# Reading an antibody interface on a RelE family toxin

The surface this binder covers is part helix and part sheet, with aromatic and aliphatic side chains lying alongside polar and charged ones. It belongs to a type II toxin-antitoxin system RelE family toxin from Sutterellaceae. The binder is an antibody Fv of 232 residues.

Target sequence: MATPVYQVSFSPEFEEKFNSLPVDIQAAAGKAIQKLLQGLHTSIRLHRYASVQPPYWVFDALSNHSYQISCRREENTFTLLDIGTHKQIEKRSRK

Starting design: VH: EVQLVQSGAEVKKPGASVKVSCKASGYDLAWYYHHWVRQAPGQGLEWIGYILPPFDIITYARKFQGRVTMTADTSTSTVYMELSSLRSEDTAVYYCARSAMSSSSYFDYWGQGTLVTVSS VL: DVQVTQSPSSLSASVGDRVTITCRSSQSISESFYKNSLSWYLHKPGKAPQLLIYEVSNRASGVPDRFSGSGSGTDFTLTISSLQPEDFATYYCQQEYNHTYTFGQGTKVEIK

Numbering runs sequentially along each chain and follows no antibody scheme. Binder residues are marked VH or VL, and all others belong to the target. The helical part of the site includes target P12, E15, F18, N19, G30, I33 and L37, while strands supply Q7 through F10, R72, T77 and T79.

Each mutant is made from the running best and compared with it, beginning with the starting design. All structures and binding effects here are computed estimates that only experiments could confirm.

## 1. VH A100R

VH A100, in CDR-H3, has no steady contact with the target. Honestly, the A100R mutant looks like an improvement in predicted binding, and it becomes the running best. The arginine forms a salt bridge with target E15. Its long, positive side chain probably helps by reaching a carboxylate that alanine cannot engage.

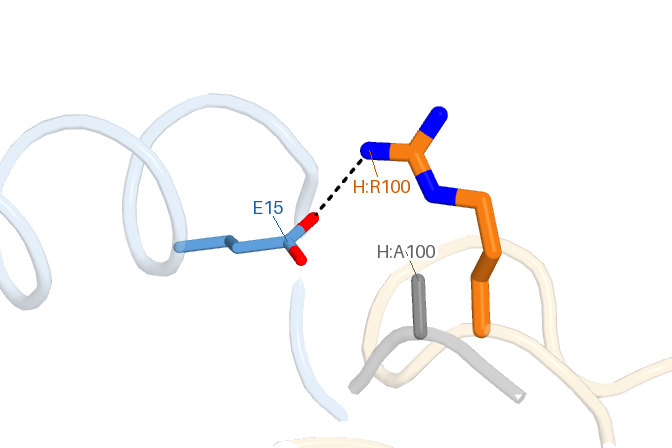
VH A100R near target E15, with the old side chain in gray, the new one in orange and the target in blue. In every panel, a dashed line is a polar contact in that particular model; a bond that most other predictions lack is treated as absent in the text.

## 2. VL F33R

VL F33, in CDR-L1, rests against target R72 and T79. With F33R in place, the target is predicted to be engaged about as well as by the running best, which stays unchanged. The arginine only grazes target S9, and VL H99 loses its hydrogen bond to the target V8 backbone. The ring's packing seems to be worth little.

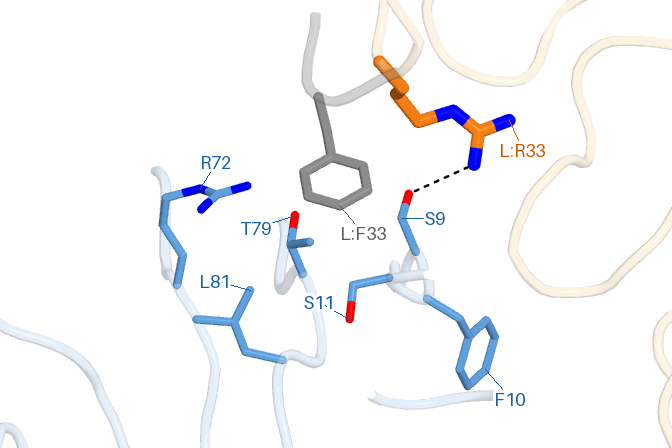
VL F33R with target residues including S9, R72 and T79.

## 3. VH T59K

VH T59 sits in CDR-H2 without a consistent partner on the target. Predicted binding under T59K is preserved, and the substitution is not carried forward. The lysine brushes target Q7, while VL H99 stops packing against that residue. The added length and charge apparently find nothing useful to pair with.

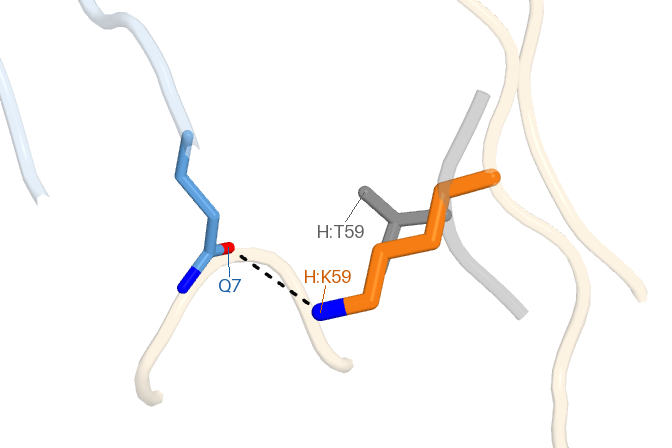
VH T59K beside target Q7.

## 4. VH R100Y

VH R100 holds the salt bridge to target E15. When the binder is modified through R100Y, its predicted affinity falls, so arginine stays. Tyrosine makes no lasting contact, and VH Y33 loses its packing against target F10. Since both alanine and tyrosine fare worse than arginine, charge and reach probably matter more here than bulk.

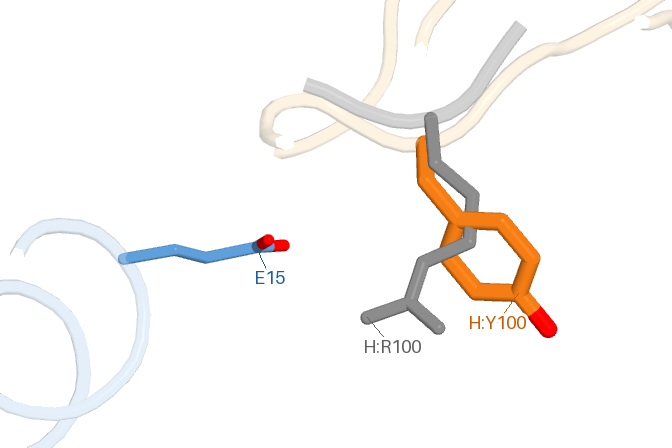
VH R100Y beside target E15.

## 5. VL H99G

VL H99, in CDR-L3, packs against target Q7 and S9 and hydrogen bonds to S9 and the V8 backbone. Per the prediction, H99G appears to compromise binding, and histidine is retained. Glycine scarcely reaches Q7, although VL F33 picks up a contact with target T77. The likely cost is the loss of hydrogen bonds and packing along the target strand.

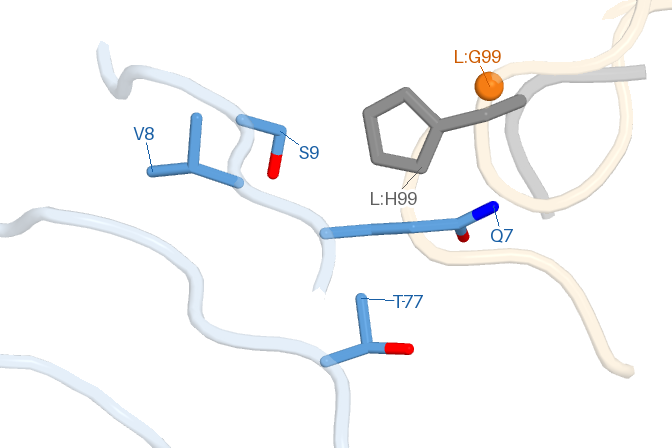
VL H99G with target Q7, V8, S9 and T77.

## 6. VH W31K

VH W31, in CDR-H1, lies against target F18. The W31K mutant looks like a step forward in modelled binding and becomes the running best, keeping VH R100. Lysine packs against target N19 instead, and VH S102 gains contact with target S11. A flexible side chain with a polar tip may suit this partly polar stretch of helix better than a bulky indole does.

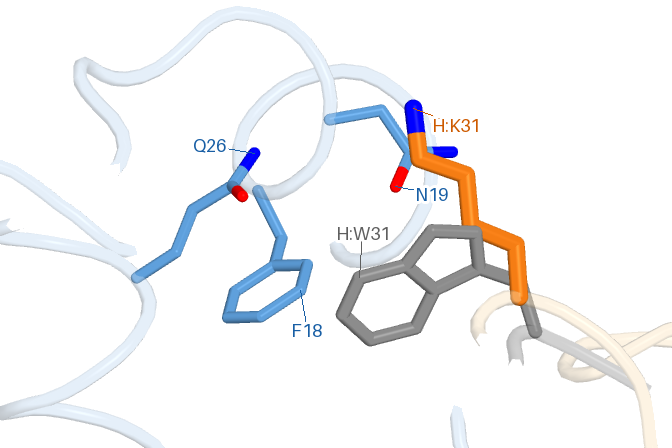
VH W31K with target F18, N19 and Q26.

## 7. VL F33Q

In the running best, VL F33 now leans on target S9 and T79. With F33Q in place, the target is expected to be bound about as well as before, and phenylalanine remains. Glutamine makes only glancing contact with target R72 and E74. As with arginine, giving up the ring seems to cost little.

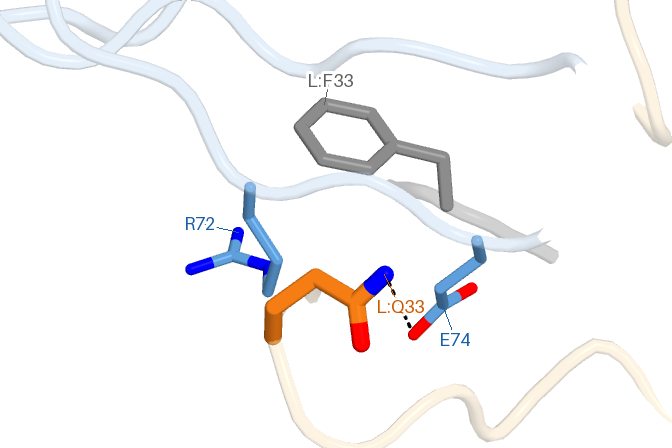
VL F33Q near target R72 and E74, with the old binder laid onto the new pose.

## 8. VH M101V

VH M101, in CDR-H3, packs against target F10 and E15. Predicted binding under M101V is severely impaired, and the mutant is set aside. The binder cannot be placed reliably on the target, so its new contacts are unknown. One possibility is that short, branched valine cannot fill the space that methionine reaches.

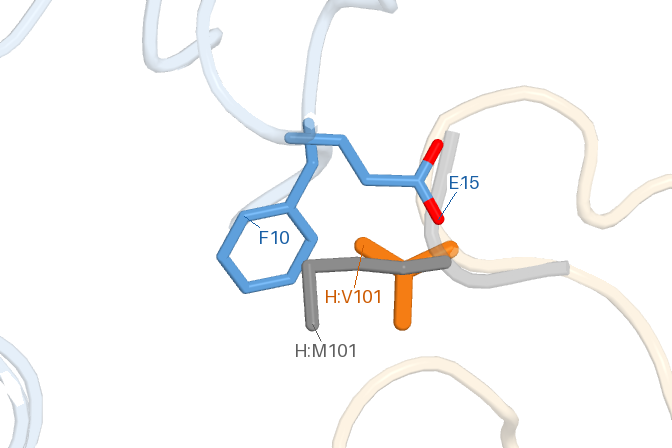
VH M101V laid onto the earlier design's pose, with target F10 and E15.

## 9. VH M101I

The same VH methionine, lying against target F10 and E15, now becomes isoleucine. Through M101I, the binder's computed affinity falls, so methionine stays. Isoleucine still touches both residues, while VH S102 loses contact with target S11, and these contacts alone hardly explain the drop. Valine and isoleucine both branch close to the backbone, which suggests that the site prefers a long, flexible, unbranched chain.

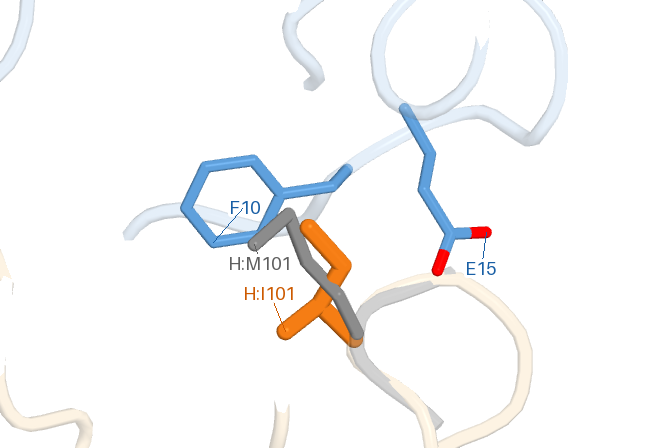
VH M101I with target F10 and E15.

## 10. VL F33Y

This substitution adds a hydroxyl to VL F33, whose ring contacts target S9 and T79. By the calculation, F33Y appears to be neutral, and the running best stands. Tyrosine has no steady hold on the target. With arginine, glutamine and tyrosine all tolerated, this position probably bears little of the load.

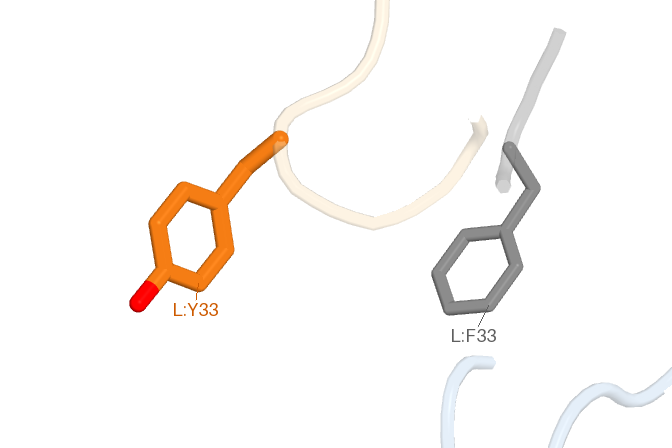
VL F33Y with the old binder laid onto the new pose and no target residue close enough to draw.

## 11. VL H99N

VL H99 currently packs against target Q7 and hydrogen bonds to S9 and the V8 backbone. Honestly, the H99N mutant looks like a step backward in predicted binding, and it is dropped. Asparagine just skims Q7 and makes neither bond. VL F33 trades target S9 and T79 for E74, and VH S102 loses target S11. Polarity alone seems insufficient, perhaps because the bonds depend on histidine's reach and ring geometry.

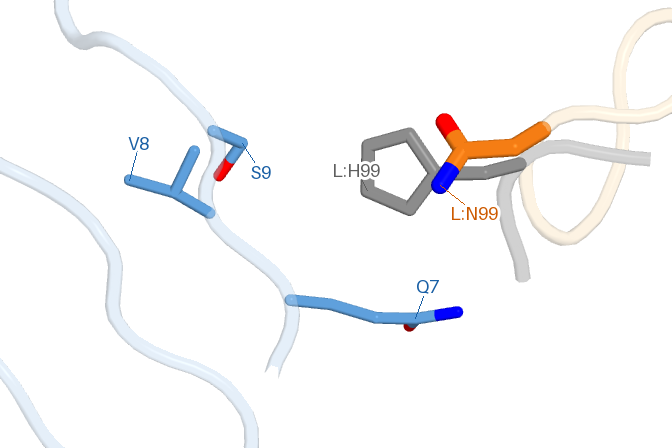
VL H99N with target Q7, V8 and S9.

## 12. VH P54V

VH P54, in CDR-H2, makes no stable contact with the target. With P54V in place, the target is predicted to be engaged far better than by the running best. This mutant takes over, carrying VH K31 and VH R100 with it.

Valine packs against target F18, and VH K31 shifts its packing from N19 to F18 as well. VH I57 gains contact with target F10, and VH S102 gains a backbone hydrogen bond to E15, while VL F33 loses S9. The gain plausibly comes both from covering an aromatic side chain and from letting the loop settle without proline's constraint.

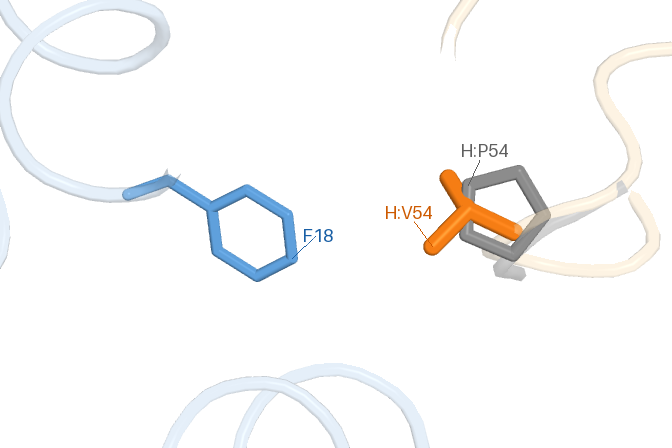
VH P54V beside target F18.

## 13. VL E31Q

VL E31, in CDR-L1, has no regular target contact. When its charge is removed through E31Q, predicted affinity holds steady, and glutamate is kept. Glutamine also finds no partner, although neighbouring VL S32 gains a hydrogen bond to target E74. That bond appears to add little.

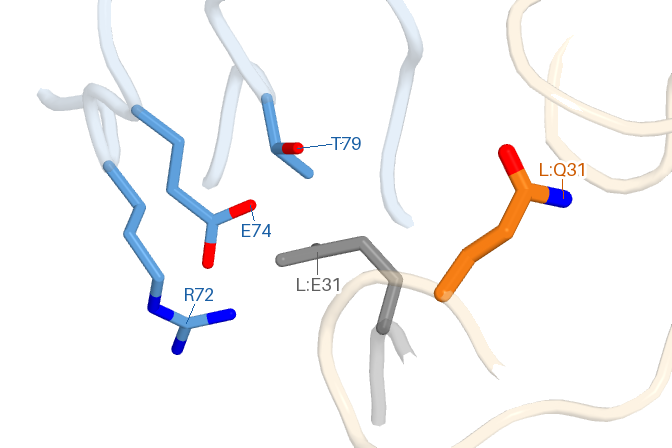
VL E31Q with target R72, E74 and T79.

## 14. VH S102E

VH S102, in CDR-H3, nestles against target S11, P12 and E15, and hydrogen bonds to E15 through both backbone and side chain. Per the prediction, S102E appears to compromise binding badly, so serine stays. Glutamate still touches P12 and E15, but it loses the hydrogen bonds and brings a negative charge close to E15. VH K31 also loses its packing against target F18 and a hydrogen bond to Q26. Repulsion between the carboxylates is the likely cause.

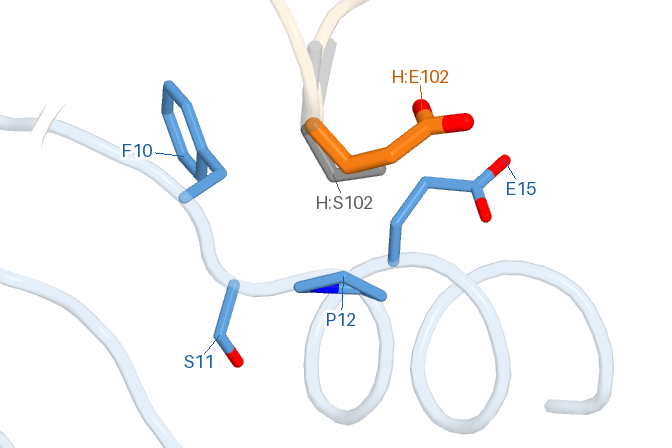
VH S102E with target F10, S11, P12 and E15.

## 15. VH S102R

Arginine now replaces the same VH serine, which touches target S11 and P12 and bonds to E15. Modelled binding under S102R is preserved, and the running best is unchanged. Arginine keeps the P12 and E15 packing and the backbone hydrogen bond, gives up S11, and exchanges serine's side-chain bond for a salt bridge to E15. The trade seems roughly even. Because a large side chain is tolerated, glutamate's penalty probably stems from charge more than size.

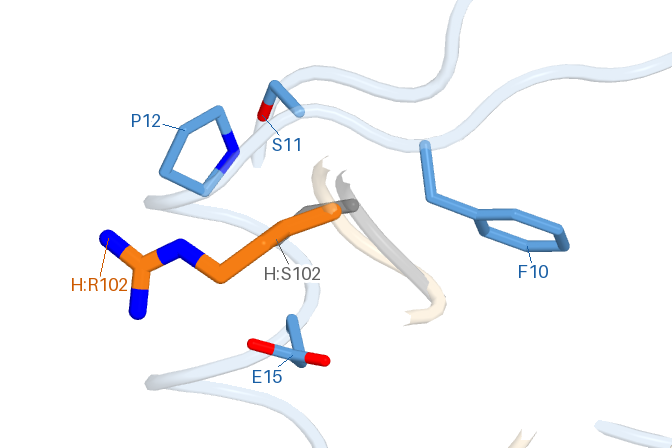
VH S102R with target F10, S11, P12 and E15.

## The overall best and what this target wants

The best design of the series carries VH W31K, VH P54V and VH A100R, with VL unchanged. It is predicted to bind far better than the starting design, and its interface is modelled with confidence.

Final design: VH: EVQLVQSGAEVKKPGASVKVSCKASGYDLAKYYHHWVRQAPGQGLEWIGYILPVFDIITYARKFQGRVTMTADTSTSTVYMELSSLRSEDTAVYYCARSRMSSSSYFDYWGQGTLVTVSS VL: DVQVTQSPSSLSASVGDRVTITCRSSQSISESFYKNSLSWYLHKPGKAPQLLIYEVSNRASGVPDRFSGSGSGTDFTLTISSLQPEDFATYYCQQEYNHTYTFGQGTKVEIK

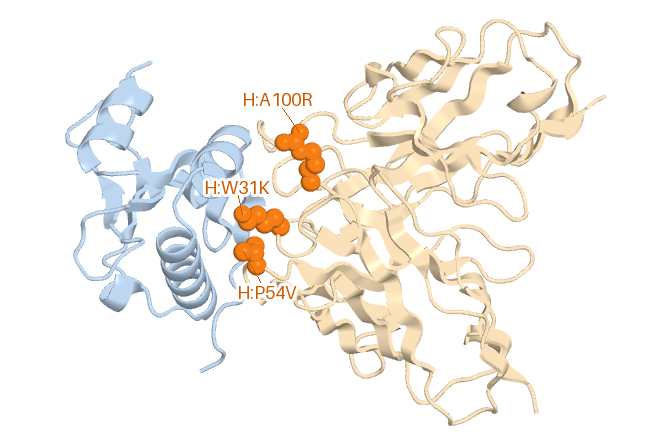
The whole final complex, with the target in pale blue, the binder in pale orange and the side chains that differ from the start as orange spheres.

The predictions favor hydrophobic cover over target F10 and F18. VH Y33, VH L52, VH F55, VH I57 and VH M101 gather around F10. VH F55 also reaches target F18, G30 and I33, and VH I57 reaches L37. Of this group only VH M101 is tested by substitution, and unbranched methionine is preferred to valine or isoleucine. Beside F18, the predictions favor valine over proline at VH 54. They also favor lysine over tryptophan at VH 31, where in the final design it packs against F18 and hydrogen bonds to target N19 and Q26.

Around target E15, the favored partners are positive charges and hydrogen bond donors: arginine at VH 100, and serine or arginine at VH 102. Along the strand bearing target Q7 and S9, histidine is preferred at VL 99. The substitutions tried at VL 31, VL 33 and VH 59 make little predicted difference.

The predictions argue most strongly against an acidic side chain at VH 102 and a short, branched one at VH 101. They also disfavor giving up the salt bridge at VH 100 or shortening the side chain at VL 99.